An arginine on a loop of the target, a HotDog ACOT-type domain-containing protein from unclassified Spirochaetota, sat at the centre of the site, ringed by acidic side chains from an antibody Fv. All structures and binding outcomes here were computed, and none was measured in the laboratory.

Target: MSEEFGLTDRFVVMPREANHYGNVHGGEIMHAADNLAYLIASRYSRKNVVTAKVNELNFRAPVRIGDMVELDGRISRVGRSSMDITICIRAEKLKTGEVFEVADACFTMVAVDENGKPVPIKEK

Starting Fv: VH: EVQLVQSGAEVKKPGSSVKVSCKASGYSILYSSMHWVRQAPGQSLEWIGYILTATGSTDYNQKFKNRATLTVDNPTNTAYMELSSLRSEDTAFYYCVNEDEEGDYWGQGTLVTVSS VL: DIQLTQSPSTLSASVGDRVTITCRASESINERIPVDYTWFQQKPGKAPKLLMYATDYLQSGVPSRFSGSGSGTEFTLTISSLQPDDFATYYCQQDRAGVYSFGQGTKVEVK

Structure prediction before any mutation:
């Protein structure tokens, strides 16, 4: 039953995504993570999904303009109508090749019908 | 055949701790949640907390947050619930409940009796 | 933090009766978060048995005389024609992104 399902996303930080000190706004990282969680949960379930909860968010290091962010997401739990998506977030200094941990997040995604009512992930 | 088998009944003194095991057979509990629920004799069900088996992440009912510890040993496919500082009102059946996309699997229950 | 109140607490019924049990959640949280409503059956000396989940989805192996409905903060379990095997205690459960709450139970007993 439980088979690992995951996806990796990457992007380079642009000036528009940073504060005036050159650090990426945490909200930009969170938006990218939420989009990846949505994509993974949507593809796994083939249902409409919504984010119900964000767990275990711990930023360890800032990300700066010109860094590459890598988000590695995978399903970490599957329940009746919900899924947890764990996303490990790293960054790379493109000039030096240095890779460092940025954050981890866990998103609880719920499969829903057109009215927002939970539905089973597995068809009967 | 899919089963959750819990450790046997325990009799404990007030102030001590108990650790109940819950071993899954016939399937892997990885990538699921293991919940623990108790039921005092003649009373309703009470949620203790859960552990996410892949990450070890836990969440607890506020009532038990200071006394309950949930763990999992993935190589042995076994989850554990430890409850410390036991009191007589902790006398109950303790159930492990594994939730996945097929539904719920319940252990047979473990009676923990706390008496002096 | 969510309290679930079942009604009635005890119900006396005969074989063949239509039985309805109601579960109502408190309104202490006003967010529109997807909530999974679940029903369990429990007989003396046994672990609870899953009957329904996601409001109106029947668990595999559960007889079709069981059905569920509801929306918002009020949910019901209906047994269309009570059978001898259905005398038991019934619990509703709410699952809020992994956090469980249980109702106090409804005992269905022989009239």
């Amino acid at each position: 039953m439980s088979e690992e399902f995951g996806l990796t996303d990457r992007f380079v930080v642009m000036p528009r995504e940073a504060n005036h000190y050159g650090n990426v706004h945490g909200g930009e990282i969170m938006h990218a993570a939420d989009n990846l969680a949505y994509l993974i949960a949507s593809r796994y379930s083939r249902k409409n999904v919504v984010t119900a909860k964000v767990n275990e968010l711990n930023f360890r290091a800032p990300v700066r303009i010109g860094d590459m962010v890598e988000l590695d997401g995978r399903i970490s739990r599957v329940g009746r109508s919900s899924m947890d998506i764990t996303i490990c977030i790293r960054a790379e200094k493109l000039k030096t090749g240095e890779v460092f941990e940025v954050a981890d997040a866990c998103f609880t995604m719920v499969a829903v019908d057109e009215n927002g009512k939970p539905v089973p992930i597995k068809e009967k | 055949e899919v089963q959750l088998v819990q450790s046997g009944a325990e009799v404990k003194k007030p102030g001590s701790s108990v650790k109940v095991s819950c071993k899954a057979s016939g399937y892997s509990i990885l990538y699921s949640s293991m919940h623990w629920v108790r039921q005092a004799p003649g009373q309703s069900l009470e949620w203790i907390g859960y552990i996410l088996t892949a990450t070890g992440s836990t969440d607890y009912n506020q009532k038990f947050k200071n006394r309950a510890t949930l763990t999992v040993d993935n190589p042995t496919n076994t989850a554990y619930m430890e409850l410390s500082s036991l009191r007589s009102e902790d006398t109950a059946f303790y159930y492990c409940v594994n939730e996945d996309e097929e539904g719920d699997y319940w252990g047979q229950g473990t009676l923990v009796t706390v008496s002096s | 933090d969510i309290q679930l109140t079942q009604s009635p607490s005890t119900l006396s019924a005969s074989v063949g009766d239509r039985v309805t049990i109601t579960c109502r959640a408190s309104e202490s949280i006003n967010e529109r978060i997807p909530v999974d409503y679940t029903w369990f059956q429990q007989k003396p000396g046994k672990a609870p048995k899953l009957l329904m989940y996601a409001t109106d989805y029947l668990q595999s192996g559960v007889p079709s005389r069981f059905s569920g409905s509801g929306s918002g903060t009020e949910f019901t379990l209906t047994i269309s024609s009570l059978q001898p095997d259905d005398f038991a205690t019934y619990y509703c459960q709410q699952d809020r992104a992994g956090v469980y709450s249980f109702g106090q139970g409804t005992k269905v007993e022989v009239k």

Numbering is sequential along each chain and follows no antibody scheme. Binder residues are marked heavy or light, and unmarked residues belong to the target.

That arginine, R80, began with salt bridges to heavy E99, heavy D104 and light D36. Nearby, the heavy chain lay against the strand carrying S76, R77 and V78, while the light chain covered the loop from K117 to P120. Each trial made one or more swaps in the template, the best design up to that point, and only an improvement replaced it.

Trial 1 made heavy E102D and left predicted affinity about level. The shorter CDR-H3 acid kept its salt bridge to K122 but no longer packed against it, and heavy D100 lost its backbone hydrogen bond to R80. Neither lost contact seemed essential.

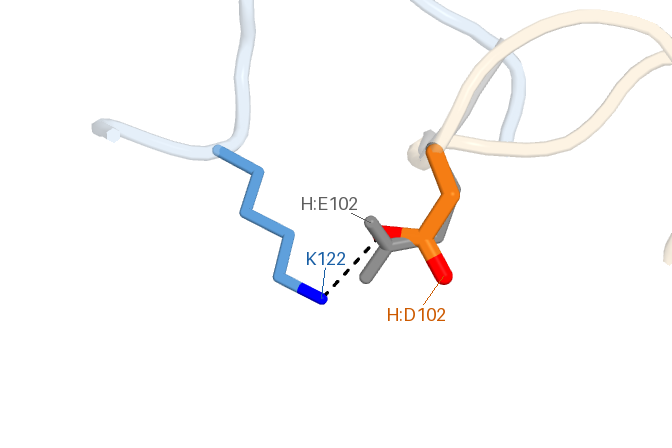
Heavy E102D beside K122, with the old side chain gray, the new one orange and target residues blue. In every panel, a dashed line is a polar contact in that particular model; only those that persist from model to model count as bonds in the text.

Trial 2 evaluated light R32N, and the result was predicted to bind about as tightly as the template. Neither side chain at this CDR-L1 position held a lasting contact with the target, which probably explained why the charge was dispensable.

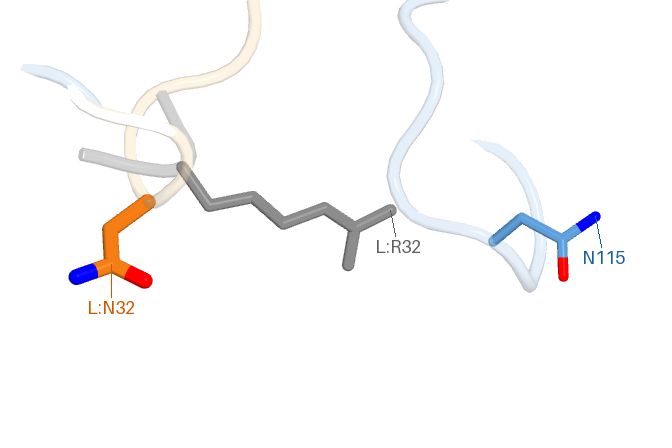
Light R32N with target N115.

In trial 3, the effect of heavy S33G on predicted binding was severely detrimental. The CDR-H1 serine had rested against R77, and glycine left no side chain to do so. Heavy Y31 also lost its contact with S76 and its backbone hydrogen bond to V78, suggesting that a more flexible loop sat less well on the strand.

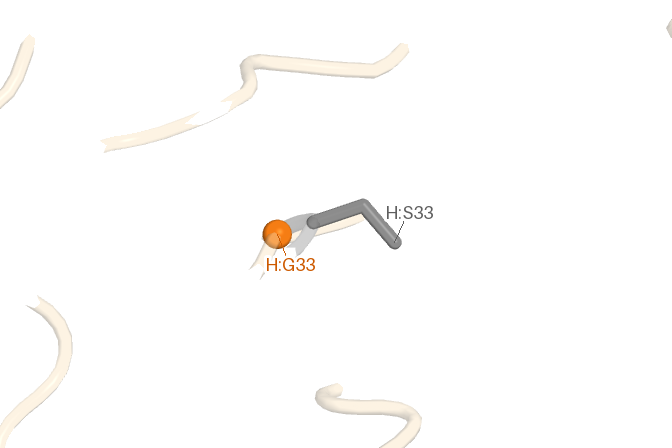
Heavy S33G, with the old binder laid onto the new pose and no target residue near enough to draw.

Trial 4, heavy S33Q/G103K, amounted to a neutral change in modelled binding. Glutamine preserved the packing against R77, while the CDR-H3 lysine, like the glycine before it, only grazed R80. New CDR-H2 contacts with N55 may have offset others lost along S76 to V78.

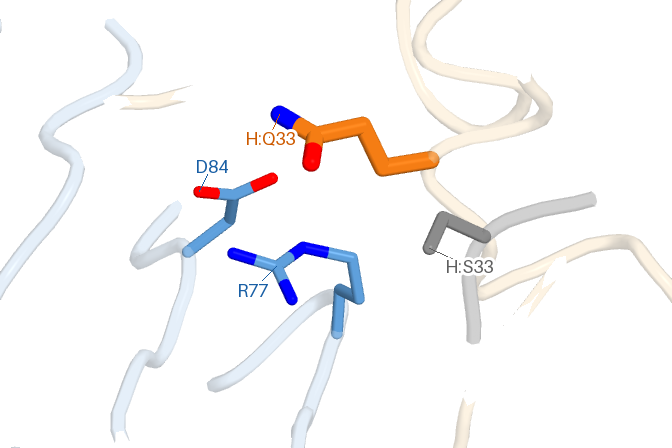
Heavy S33Q with target R77 and D84.

The verdict on trial 5, heavy D100N/E102D with light R32I, was essentially unchanged predicted binding. Heavy N100 gave up the backbone hydrogen bond to R80, heavy D102 still paired with K122, and light I32 stayed uninvolved, as the arginine had.

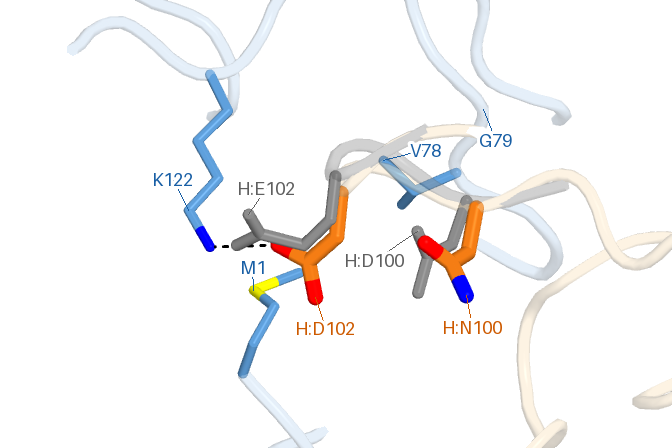
Heavy D100N/E102D with target M1, V78, G79 and K122.

Trial 6 combined heavy Y50S with light A54D and brought a large loss of predicted affinity. The CDR-H2 tyrosine had hydrogen-bonded to K53, and the backbone of the CDR-L2 alanine to K117. The variant could not be placed reliably on the target, so no new contacts showed which swap did the damage.

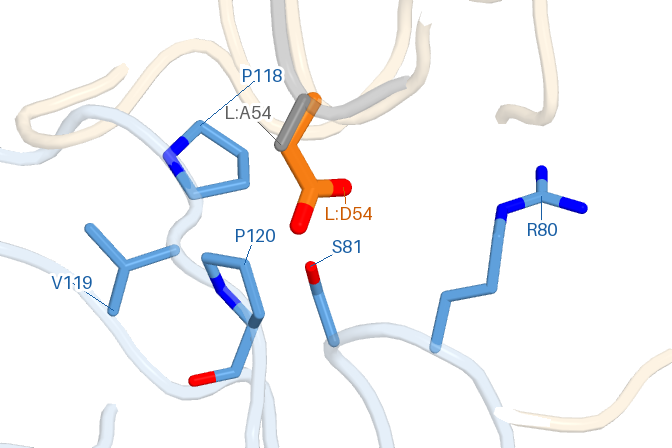
Light A54D, laid onto the earlier design's pose, with target R80, S81, P118, V119 and P120.

Trial 7 tested heavy L30T/L52E with light D36E, giving a binder expected to hold about as tightly as the template. Heavy position 30 stayed out of the interface. Heavy E52 kept the leucine's contact with R77 and hydrogen-bonded to S76, but came close to the like charge of D84. Light E36 retained the R80 salt bridge and also reached S81 and P118. Repulsion may have cancelled these additions.

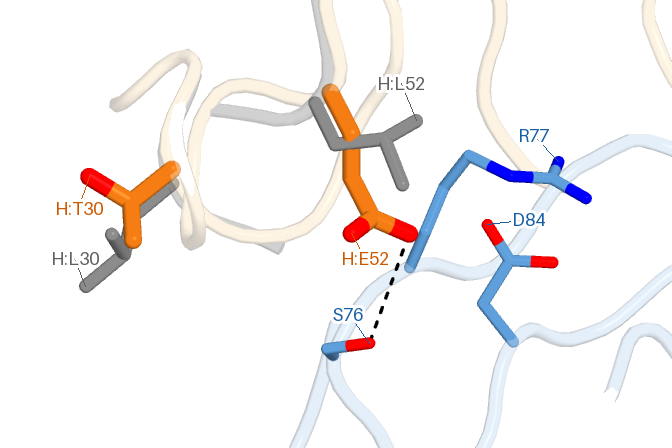
Heavy L30T/L52E with target S76, R77 and D84.

In trial 8, the effect of heavy D100E/E102D on computed binding was neutral. Heavy E100 lost the backbone hydrogen bond to R80, and this time heavy D102 had no stable hold on K122. Even that salt bridge therefore appeared to contribute little.

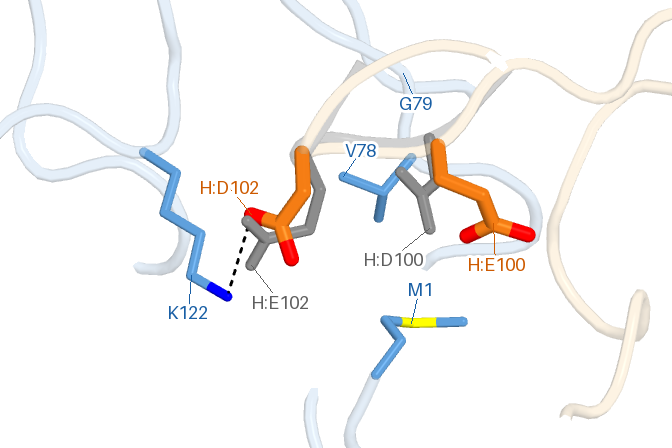
Heavy D100E/E102D with target M1, V78, G79 and K122.

Trial 9, heavy D100Y with light L58F, was a setback for predicted binding. Light position 58 engaged nothing before or after. The tyrosine merely brushed V78 and lacked the backbone bond to R80, a loss tolerated earlier. The likelier cost lay next door, where heavy E101 let go of Y44 and V78, perhaps displaced by the bulky ring.

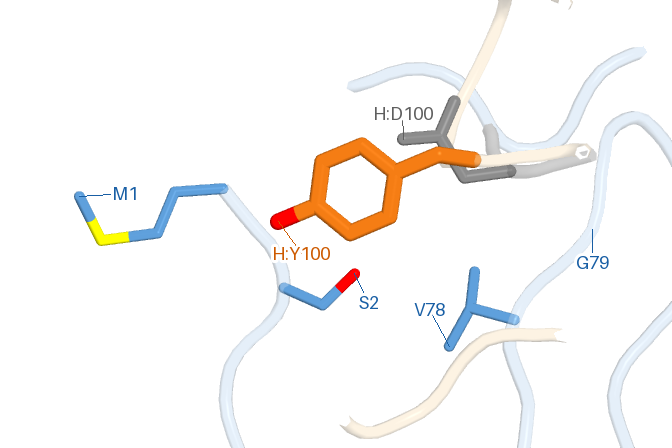
Heavy D100Y with target M1, S2, V78 and G79.

The verdict on trial 10, heavy S32K with light I33M/Y53F, was no appreciable change in predicted binding. Heavy K32 and light M33 remained at the fringe of the interface. In the framework, light F53 lay against R80 and P120 as the tyrosine had, so the hydroxyl seemed unnecessary in this template.

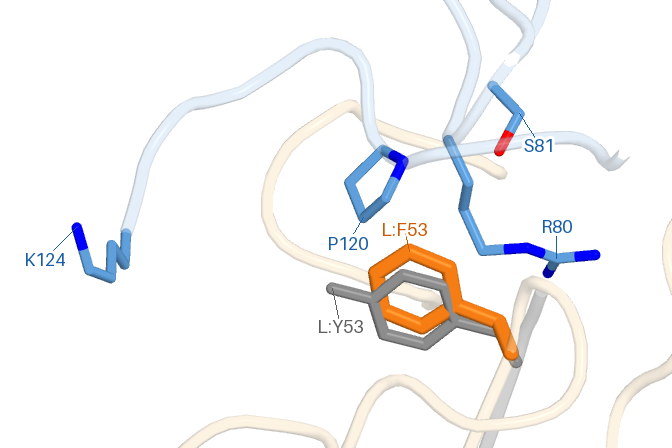
Light Y53F with target R80, S81, P120 and K124.

Trial 11 made light G98L and produced a gain in predicted affinity. Where the CDR-L3 glycine had offered no steady contact, leucine packed against R77, whose long aliphatic stem can suit a hydrophobic neighbour. This apparently outweighed the loss of the bonds from heavy Y50 and heavy D59 to K53. The swap entered the template.

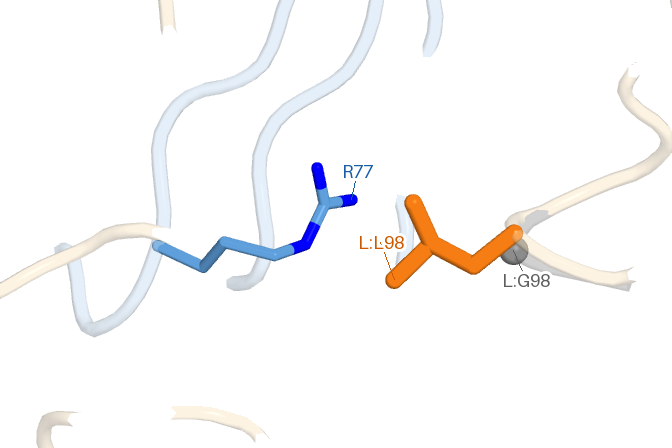
Light G98L with target R77.

Trial 12 evaluated heavy A54D/D100N, and the result was predicted to bind more tightly than the template. In CDR-H2, heavy D54 kept the alanine's contact with S76 and added a salt bridge to R74. Heavy N100 again lost the backbone bond to R80, while heavy D104 gained packing on that arginine. The new charge pair was a plausible cause, though neither swap was tested alone. Both were carried forward.

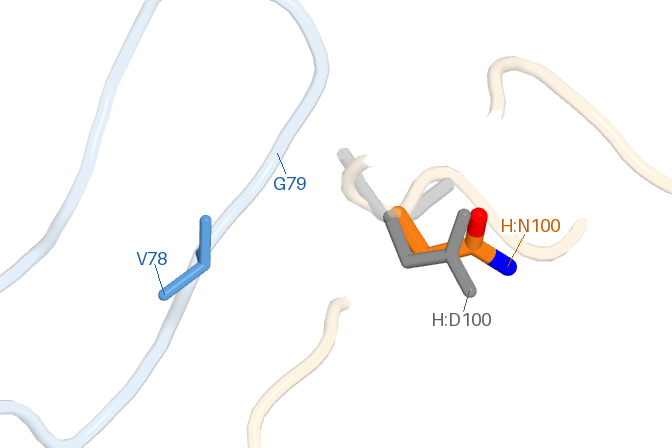
Heavy D100N with target V78 and G79.

In trial 13, the effect of heavy L52M/D104E with light Y53M on modelled binding was detrimental. Heavy M52 lay against D84 where the leucine had covered R77. Heavy E104 still paired with R80, and light M53 still met R80 and P120. Leaving R77 or losing the aromatic ring could have mattered, but the contacts did not settle it.

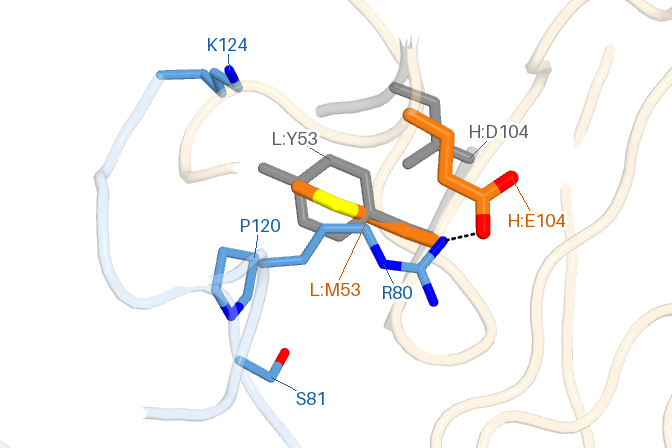
Light Y53M and heavy D104E with target R80, S81, P120 and K124.

Trial 14, heavy S33L, set predicted binding back. Leucine packed against R77, which the serine only skimmed in this template, but light D36 lost its salt bridge to R80, and packing by heavy D104 on R80 and heavy E102 on K122 disappeared. Since glutamine had been tolerated earlier, leucine's shape or lack of polarity seemed a likelier problem than size alone.

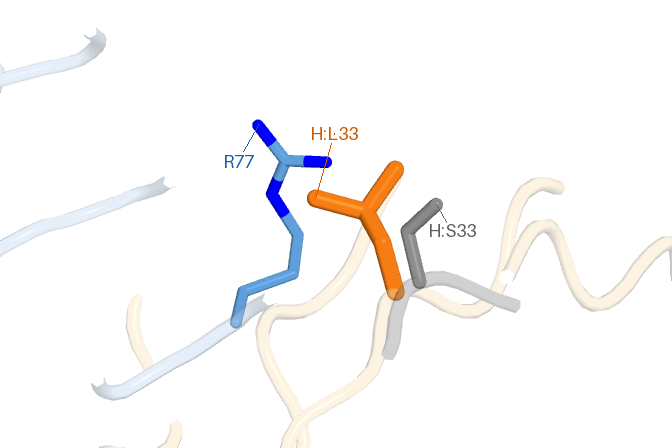
Heavy S33L with target R77.

The verdict on trial 15, heavy D54G with light L98G, was sharply reduced predicted binding. The glycines removed the salt bridge to R74 and the leucine's packing on R77, and left little contact between heavy position 54 and S76. This supported the joint value of the two side chains without separating their shares.

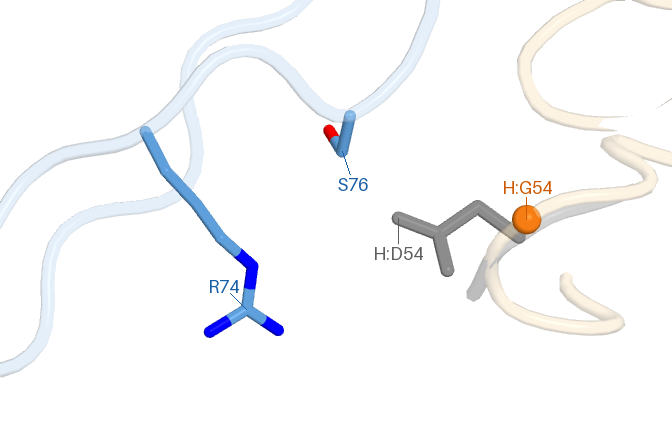
Heavy D54G with target R74 and S76.

Trial 16 made heavy S32D/E99R/E101Y and led to a steep loss of predicted affinity. Heavy S32 had been peripheral, but heavy E99 had gripped both the side chain and backbone of R80, and heavy E101 had hydrogen-bonded to Y44. No trustworthy arrangement of the complex emerged. Repulsion between heavy R99 and R80 was a reasonable but unproven explanation.

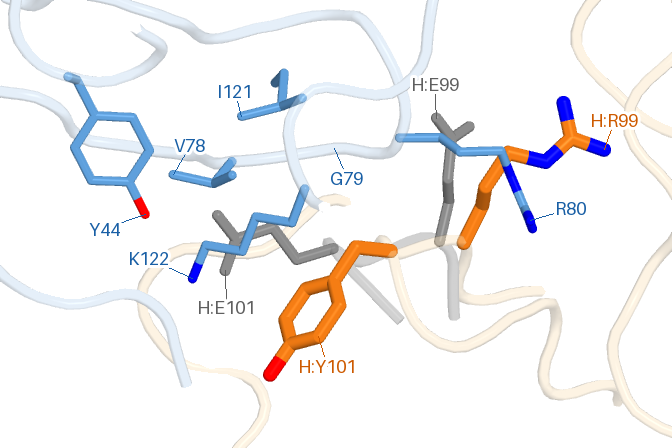
Heavy E99R/E101Y with target Y44, V78, G79, R80, I121 and K122.

Trial 17 tested light P34G/D36E/R96W, giving a binder expected to hold more tightly than the template. Glycine surrendered most of the proline's contact with V50, V110, V112 and P118, although light I33 settled onto V50. Light E36 kept the R80 salt bridge, packed against R80 and P118, and hydrogen-bonded to S81. Light W96 lay against K53, where the arginine had found no partner. Light D36E had also been part of neutral trial 7, so the credit stayed with the combination, which was kept whole.

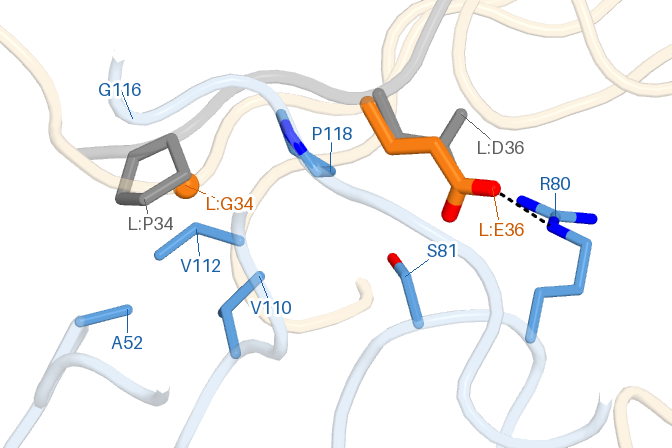
Light P34G/D36E with target A52, R80, S81, V110, V112, G116 and P118.

The best design overall carried heavy A54D/D100N and light P34G/D36E/R96W/G98L. It was predicted to bind far better than the starting Fv, with a confidently modelled interface.

Final Fv: VH: EVQLVQSGAEVKKPGSSVKVSCKASGYSILYSSMHWVRQAPGQSLEWIGYILTDTGSTDYNQKFKNRATLTVDNPTNTAYMELSSLRSEDTAFYYCVNENEEGDYWGQGTLVTVSS VL: DIQLTQSPSTLSASVGDRVTITCRASESINERIGVEYTWFQQKPGKAPKLLMYATDYLQSGVPSRFSGSGSGTEFTLTISSLQPDDFATYYCQQDWALVYSFGQGTKVEVK

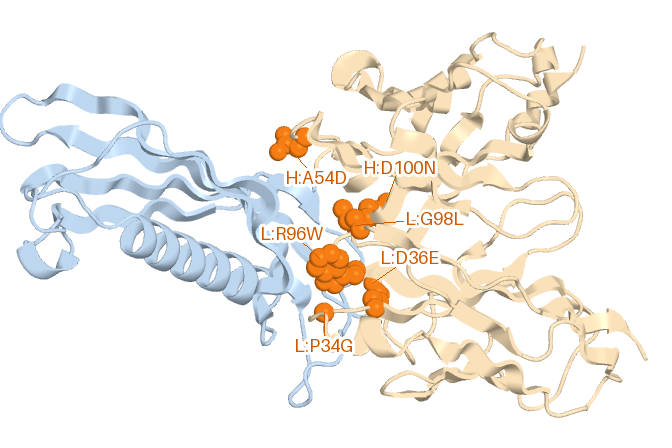
The final complex, with the target pale blue, the binder pale orange and side chains changed from the start as orange spheres.

The predictions favored a binder that met this basic surface with both acids and nonpolar packing. Around R80, that meant carboxylates at heavy 99 and 104 and light 36 and 95, with an aromatic ring at light 53. Along the strand, it meant an acid at heavy 54 for R74, leucines at heavy 52 and light 98 for R77, and the backbone of heavy Y31 bonded to V78. Heavy E101 at Y44, light W96 at K53 and light D56 at K117 rounded out the preferred interface.

Light 32 and heavy 102 tolerated the swaps tried, and heavy 100 accepted asparagine or glutamate. The predictions disfavored glycine or leucine at heavy 33. On the less direct evidence of combined swaps, they also argued against a positive charge at heavy 99, tyrosine at heavy 100 or 101, methionines at heavy 52 and light 53, heavy Y50S paired with light A54D, and stripping the side chains that faced R74 and R77.